# Designing a minibinder against ribosomal protein eL19

The site on eL19, a protein of the large ribosomal subunit, here from TACK group archaea, posed a problem of mixed chemistry. Its few aromatic and aliphatic side chains lay among many charged ones, so a binder had to cover scattered nonpolar surface while accommodating acids and bases close by.

Target sequence: MDLEYQKKLAAKVAGVGLDRVRINPEKIDLVSEAVTRADIRRLIRSGAIEILQKRGISGARKKPRRKGPGSRKGGKYSKLPRKRRWIRKIRALRRELRRMKEQGLIDSKEYRELYAKLSSFNSVSQLRAHVGR

Starting binder, 65 residues in three helices: QEPPFTSEERELFRLFVKHIEKLLKRRRASPSVQRRVKSKIQRYRDDNGDDNFERLMEEIKRLLQ

The predicted pose of the binder on its target:
């Protein structure tokens, strides 16, 4: 039974290395049906996915006091908001460019050329103006 | 031109796709469901939209129910 996705996602959700994630062999069928992070969290809670404690340091159980502001994901001006903005921009531009090709406003040659330089546009309106439509 | 997601994110996405293909087979999903799931995966791949991966997971789970 191939559970690579579930193990990797569980390691990411629990914040541990992959070698510390164990799938209960009696619950493999339940784990094999997991798709979302919420599914993985439920399986960890129920014991179907186990997080091993192989630290060797007895004080490792001390709870973190700052669980609210995640140090790498809670930053107001982290790289993630900029990367997400870039992705949304380029996704909107690609969607509109494909629509123009399907409507016959541009041919396949123009589509390839514009696709290669799509990051130079700031908005869908700018792309439309460049095409003249 | 900056790639939209890290090598870790690409690997997780690859494993996700592999897993979903197995689930479609195990559940004997109708051709319509298979087509919709594969189309959503392909759109995510084409868009390189890692900010939507959580949403993709949830959307595909709904289609498999």
């Amino acid at each position: 039974m191939d559970l690579e996705y579930q193990k990797k996602l569980a390691a990411k959700v629990a914040g541990v290395g992959l070698d510390r994630v164990r799938i209960n062999p009696e619950k493999i069928d339940l784990v094999s049906e997991a798709v979302t992070r919420a599914d993985i969290r439920r399986l960890i809670r129920s014991g179907a996915i186990e997080i091993l404690q192989k630290r060797g340091i007895s004080g490792a159980r001390k709870k973190p006091r700052r669980k609210g502001p995640g140090s790498r994901k809670g930053g107001k001006y982290s790289k993630l908001p900029r990367k997400r903005r870039w992705i949304r921009k380029i996704r909107a531009l690609r969607r509109e460019l494909r629509r123009m090709k399907e409507q016959g406003l541009i041919d396949s040659k123009e589509y390839r050329e514009l696709y290669a330089k799509l990051s130079s546009f700031n908005s869908v309106s700018q792309l439309r103006a460049h095409v003249g439509r | 031109q900056e790639p939209p997601f890290t090598s870790e994110e690409r690997e997780l996405f690859r494993l996700f796709v592999k897993h979903i293909e197995k689930l479609l087979k195990r559940r004997r999903a109708s051709p319509s469901v298979q087509r919709r799931v594969k189309s959503k995966i392909q759109r995510y791949r084409d868009d390189n939209g890692d900010d939507n991966f959580e949403r993709l997971m949830e959307e595909i789970k709904r289609l498999l129910q």

All structures and effects on binding came from a structure prediction model and are best read as reasonable guesses, since nothing was measured. Each variant was made from, and compared with, the best design so far, called the reference.

## The binder's loops and the edges of the site

The variant with P4Q and N52A was predicted to bind more weakly than the starting design. Both positions lay in binder loops: residue 4 only grazed target Lys83 before and after, while Ala52 lost a marginal contact with target Arg91. Binder Asp47 also lost its salt bridge to Arg91, although these changes did not establish a cause.

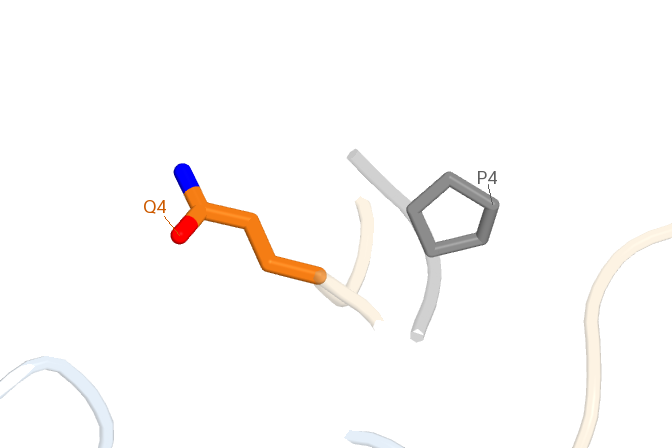
Close-up of P4Q with the old side chain in gray and the new one in orange; target residues, blue in the close-ups, were too distant to be drawn here. Here and below, any dashes link polar atoms that lie close in one sampled model; only those that persist from model to model count as bonds in the text.

R26L with G49R left predicted binding about the same. In the binder's first helix, Leu26 could not keep the arginine's hydrogen bond to target Ser32, and loop residue 49 lost a light contact with target Ile87. The pose shifted and salt bridges to target Glu33, Lys83 and Arg91 disappeared, suggesting that these pairs contributed little.

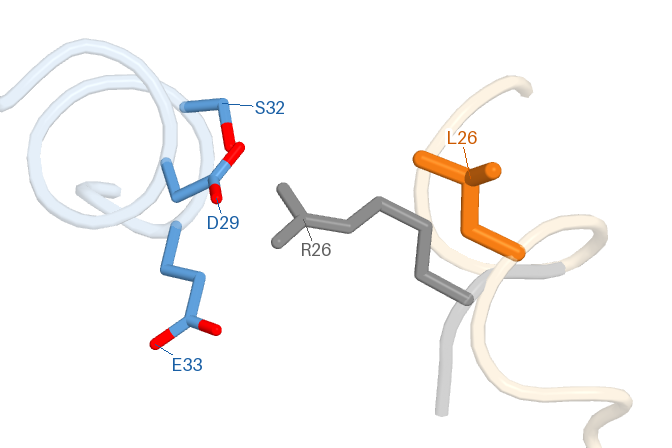
R26L beside target Asp29, Ser32 and Glu33.

Combining E2D, E9R, L15M and E54Q also made no appreciable difference to predicted binding. The pose shifted, binder Asp2 no longer reached target Trp86, and the charge reversal at binder position 9 removed the salt bridge to target Lys83. However, binder Met15 covered target Glu4, Tyr5 and Lys8 as leucine had, and binder Gln54 replaced a salt bridge to target Arg37 with a hydrogen bond. The starting design remained the reference.

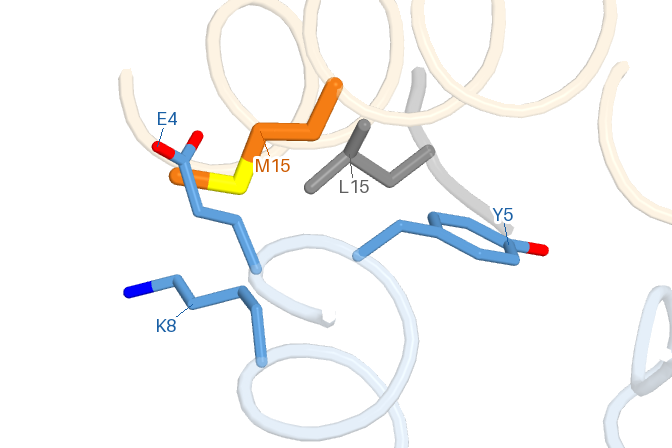
L15M with target Glu4, Tyr5 and Lys8.

A variant carrying F16W, D47N, K61R and L64V was predicted to bind much more weakly. Binder Trp16 kept the contact with target Tyr5 and added a backbone hydrogen bond to target Val35, but the pose moved and binder Leu15 left target Lys8. On the binder, Asn47 lost the bridge to target Arg91, Val64 no longer reached Val35, and Arg61 still paired with target Asp39 but approached the like-charged target Arg42. Extra bulk or repulsion may have contributed, though no mutation was isolated.

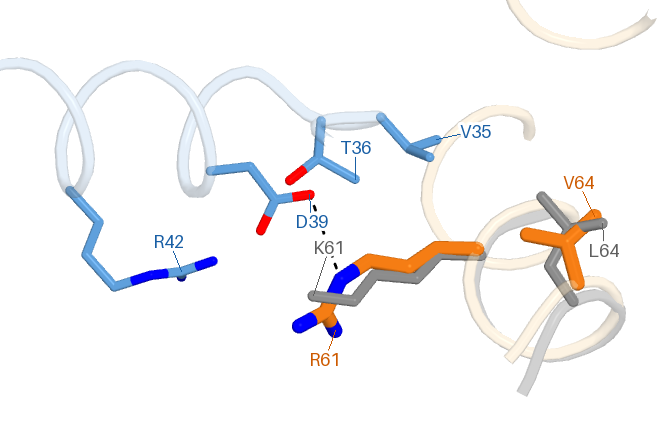
K61R and L64V near target Val35, Thr36, Asp39 and Arg42.

With L23I, D47G, D50A and E59D, the binder was predicted to bind more tightly, and this variant became the reference. Binder Gly47 gave up the bridge to target Arg91, while Ala50 in the following loop lay lightly against target Trp86, Ile87, Ile90, Arg91 and Arg94. Binder Pro4 gained contact with Trp86, and binder Asp51 paired with Arg94. Binder Ile23 stayed marginal and Asp59 made no steady contact. Removing acidic side chains may have let the loop settle against this partly nonpolar patch.

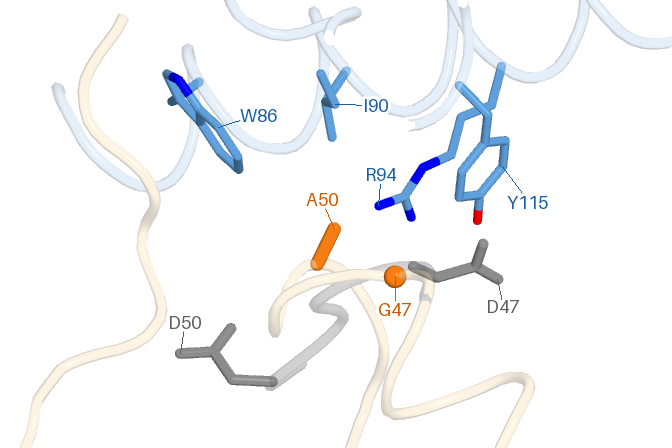
D50A and D47G with target Trp86, Ile90, Arg94 and Tyr115.

## The surface around target Tyr5 and Thr36

Q1P and M57R together were predicted to bind about as well as the reference and were not kept. Pro1 lost the light contacts of the binder's N-terminus. In its third helix, Arg57 retained methionine's contacts with target Leu9 and Thr36 and added a hydrogen bond to target Tyr5. The loss of binder Glu54's salt bridge to target Arg37 may have offset this.

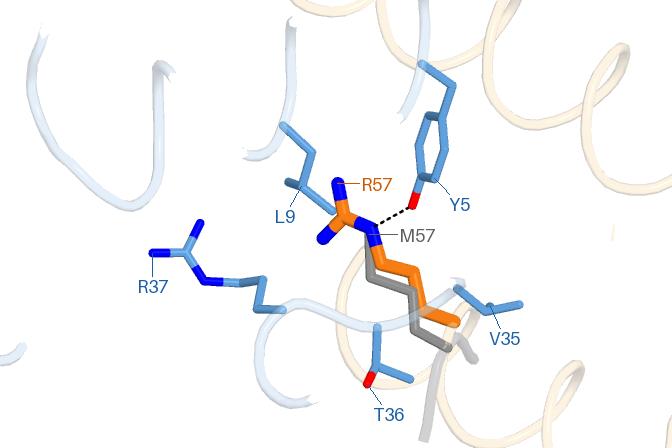
M57R among target Tyr5, Leu9, Val35, Thr36 and Arg37.

Weaker binding was predicted for L12F with G47P. Binder Phe12 added target Leu9 to leucine's contacts with target Tyr5, Lys8 and Lys12, but Pro47 made no steady contact, and salt bridges to target Lys83 and Arg94 were lost. Either the rigid ring or a proline in the binder's second helix could have disturbed the fit.

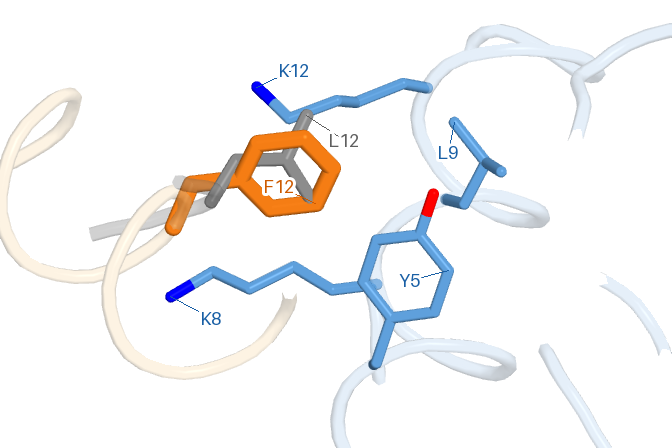
L12F against target Tyr5, Lys8, Leu9 and Lys12.

The combination of L15Q, I20L, D46Y and A50D was predicted to bind far more weakly, and no reliable binding arrangement emerged. In the reference, binder Leu15 had covered target Glu4, Tyr5 and Lys8, binder Ile20 had met target Val35, and binder Asp46 had lacked a steady partner. Making position 15 polar and restoring the acid at 50 were plausible liabilities, but no new contacts could be assessed.

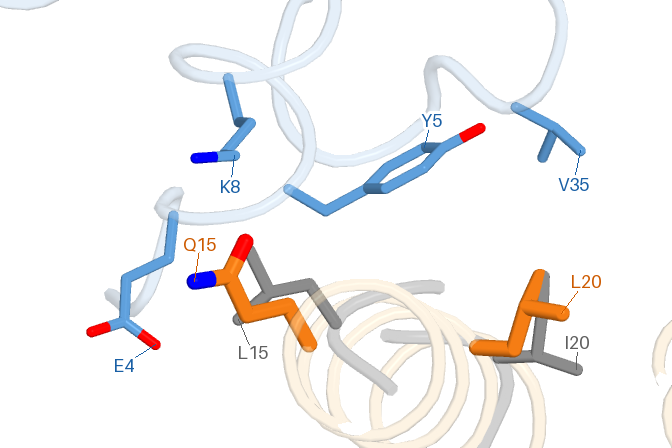
L15Q and I20L laid onto the reference pose, with target Glu4, Tyr5, Lys8 and Val35.

L15F paired with K61M likewise gave much weaker predicted binding. Binder Phe15 touched the same target residues as leucine. Binder Met61 remained against target Val35 and Thr36 but could not form lysine's salt bridge to target Asp39. That loss offered the most visible explanation, although a poorly fitting ring at position 15 could not be excluded.

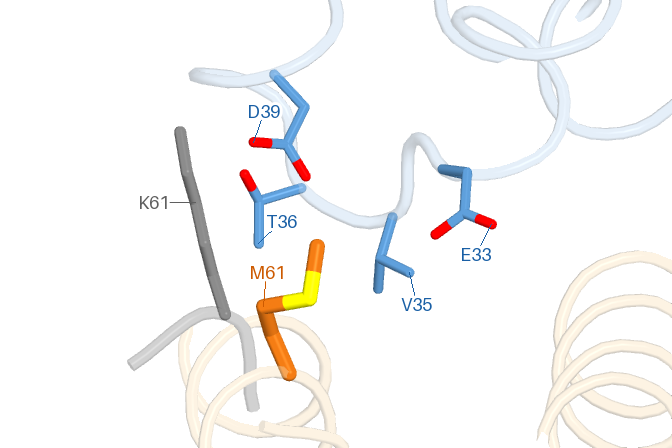
K61M near target Glu33, Val35, Thr36 and Asp39.

R43Q alone left predicted binding essentially unchanged and was not retained. Arg43, in the binder's second helix, had no steady partner, and the backbone hydrogen bond gained between Gln43 and target Arg94 apparently added little.

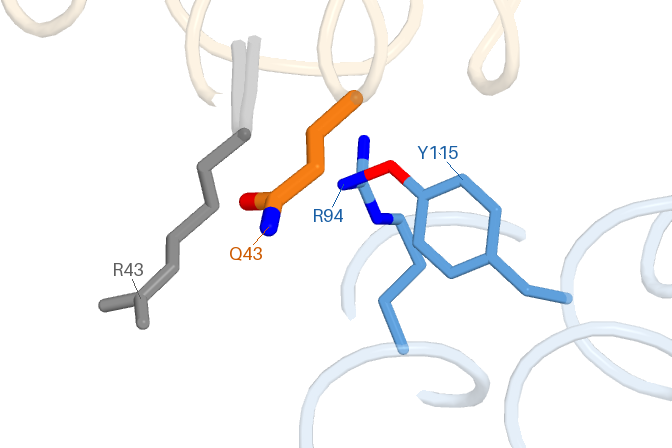
R43Q with target Arg94 and Tyr115.

The variant joining L12M to M57R was predicted to bind more tightly and became the reference. Binder Met12 kept target Tyr5 and Lys8 and exchanged target Lys12 for Leu9. Binder Arg57 again hydrogen-bonded to Tyr5 while lying against Leu9 and target Thr36. Because M57R had brought no gain alongside Q1P, flexible Met12 may have complemented it around Tyr5 and Leu9, but L12M was never tested alone.

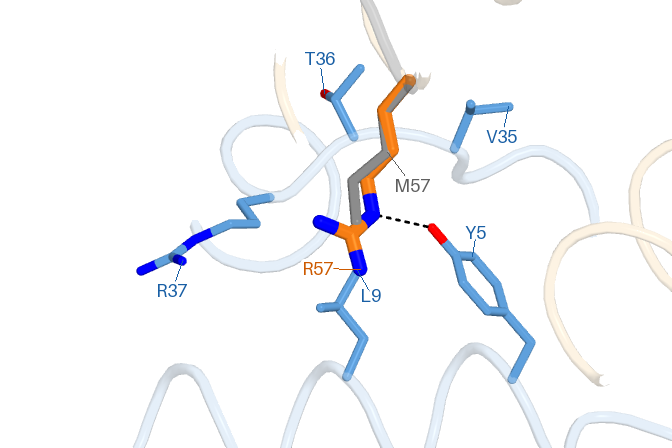
M57R with target Tyr5, Leu9, Val35, Thr36 and Arg37.

## The binder's N-terminus and target Trp86

Predicted binding held steady with Q1D, which was not carried forward. The binder's first residue traded contact with target Ser119 for a salt bridge to target Lys89. An ion pair at a chain end, probably mobile and well solvated, seemed to offer no net benefit.

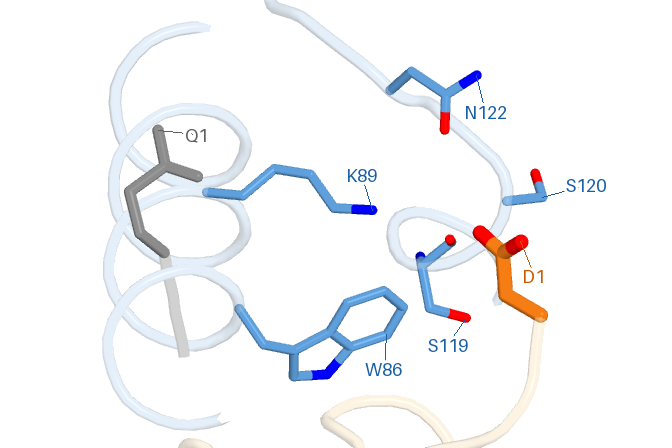
Q1D near target Trp86, Lys89, Ser119, Ser120 and Asn122.

The single mutation E2P was predicted to tighten binding and was adopted into the reference. Binder Glu2 had only brushed target Trp86, whereas Pro2 rested against it. The pose shifted, and binder Asn48 left Trp86 and gained a backbone hydrogen bond to target Lys83. Proline's nonpolar ring probably suited the indole better than a carboxylate, and it may also have stiffened the terminus.

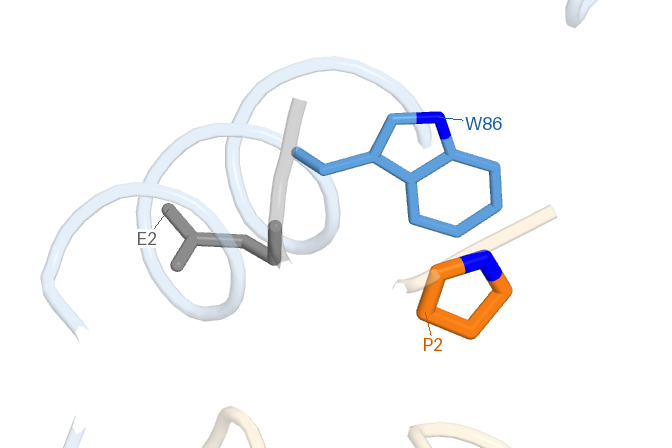
E2P beside target Trp86.

## The binder's first and third helices

Much weaker binding was predicted when E9W, R27K, N48E and R57Y were combined. Binder Trp9 and Lys27 lost the salt bridges to target Lys83 and Glu33, and binder Glu48 lost the backbone bond to Lys83. Binder Tyr57 touched target Val35 and Thr36 but not Tyr5 or Leu9, and in the shifted pose binder Ile20 left Val35. Since both bridges had been lost earlier without penalty, the disruption around Tyr5 and Val35 seemed the likelier cause.

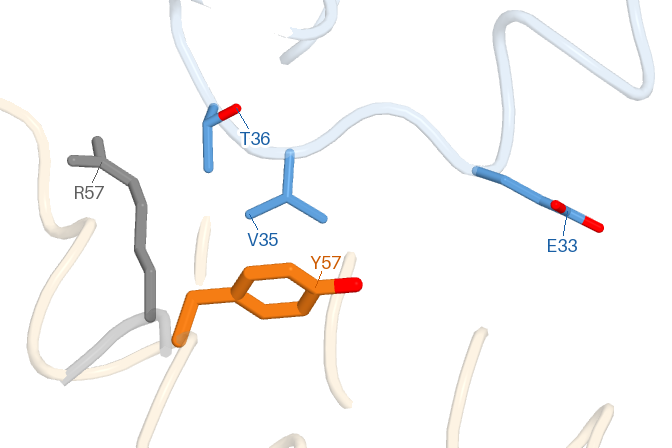
R57Y near target Glu33, Val35 and Thr36.

R57N by itself was predicted to bind more weakly. Binder Asn57 preserved the hydrogen bond to target Tyr5 and the contact with target Thr36, but no longer reached target Leu9. This suggested that arginine's long aliphatic stem mattered, and that the hydrogen bond alone was insufficient.

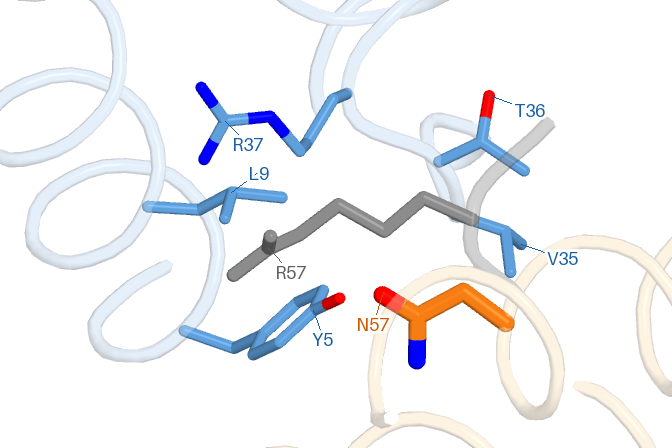
R57N with target Tyr5, Leu9, Val35, Thr36 and Arg37.

For E8D, H19N, E54D and R57M together, the prediction was again weaker binding. Binder Asp8 gained salt bridges to target Lys8 and Lys12, and binder Asp54 gained one to target Arg37. Binder Asn19 kept histidine's contacts with target Tyr5 and the Ala34 backbone and added a hydrogen bond to target Gln6. Binder Met57 retained target Leu9 and Thr36 but could not hydrogen-bond to Tyr5. The added polar contacts apparently did not compensate for that loss or for the other changes.

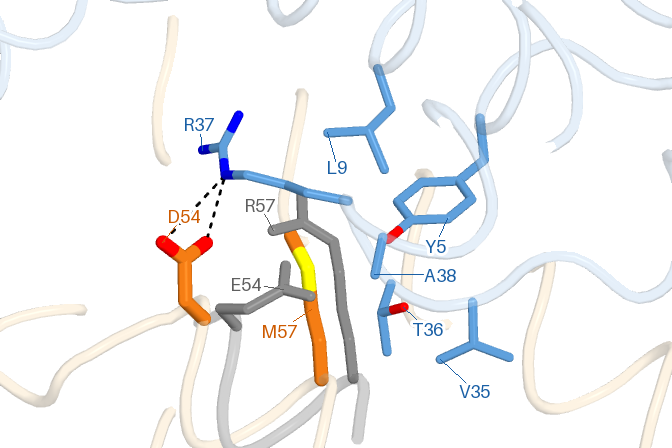
R57M and E54D with target Tyr5, Leu9, Val35, Thr36, Arg37 and Ala38.

F53K weakened predicted binding. Neither side chain at this position in the binder's third helix touched the target steadily, yet binder Arg57 lost contact with target Leu9. The effect was presumably indirect, with phenylalanine supporting the binder's fold or the placement of Arg57.

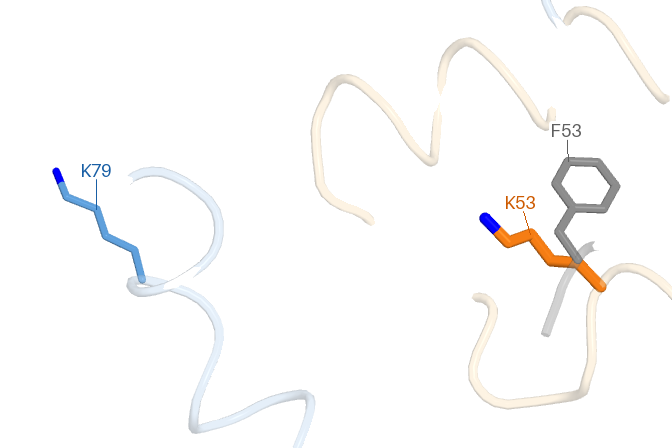
F53K with target Lys79.

E8L with H19K was predicted to bind far more weakly. Binder Leu8 lost a faint contact with target Lys12. Binder Lys19 still touched target Tyr5, but its hydrogen bond moved from the backbone of target Ala34 to that of Ser32. Binder Pro2 also left target Trp86, and salt bridges to target Glu4 and Lys83 disappeared. Compact histidine may have positioned the helix better, although the two mutations were not separated.

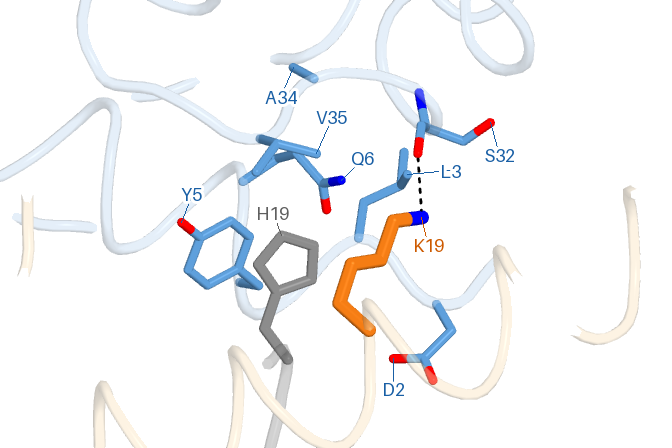
H19K among target Asp2, Leu3, Tyr5, Gln6, Ser32, Ala34 and Val35.

F16N alone produced a large drop in predicted binding. Binder Asn16 still touched target Tyr5 and even hydrogen-bonded to it, but binder Ile20 lost target Val35, and the bridges to target Glu4 and Lys83 broke. A small amide evidently could not replace the phenyl ring, which probably both shielded Tyr5 and supported neighbouring contacts.

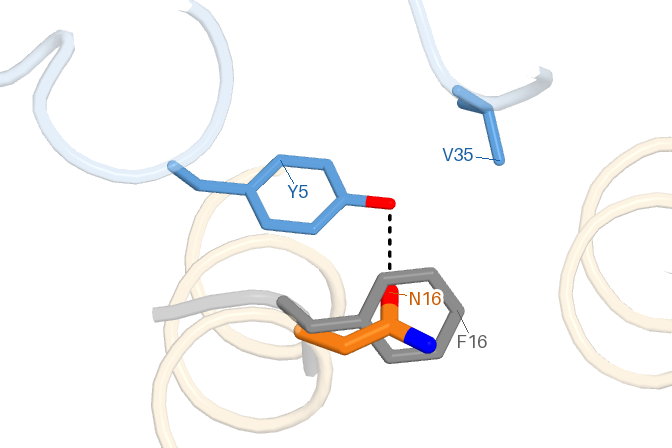
F16N with target Tyr5 and Val35.

## The complete interface

The best design was the reference established by E2P, which also carried L12M, L23I, D47G, D50A, M57R and E59D. It was predicted to bind much more tightly than the starting design, with a confidently modelled interface.

Final sequence: QPPPFTSEEREMFRLFVKHIEKILKRRRASPSVQRRVKSKIQRYRDGNGADNFERLREDIKRLLQ

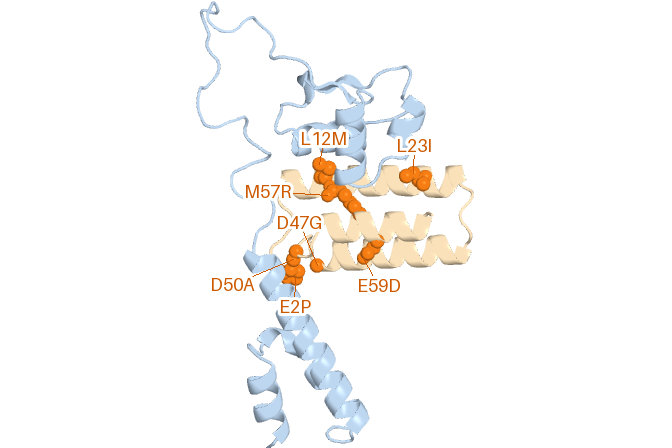
The final complex, with the target in pale blue, the binder in pale orange and side chains that differ from the start as orange spheres.

The predictions favored a binder that enclosed target Tyr5 with Met12, Leu15, Phe16 and His19, while Ile20 covered target Val35. Position 16 called for a phenyl ring, and position 57 for a long side chain able to reach target Leu9 and hydrogen-bond to Tyr5, apparently helped by binder Phe53. Proline at position 2 suited target Trp86. On less direct evidence, from combined mutations, the predictions also favored a flexible aliphatic residue at 12, leucine or methionine at 15, histidine at 19, small uncharged residues at 47 and 50, and lysine at 61 facing target Asp39.

The predictions disfavored asparagine at binder positions 16 and 57 and lysine at 53. Larger aromatic replacements at 12, 15, 16 and 57 appeared only in variants predicted to bind more weakly, though always with other mutations. Peripheral salt bridges often came and went with little computed effect, so adding them was no substitute for a close fit around target Tyr5, Leu9, Val35 and Trp86.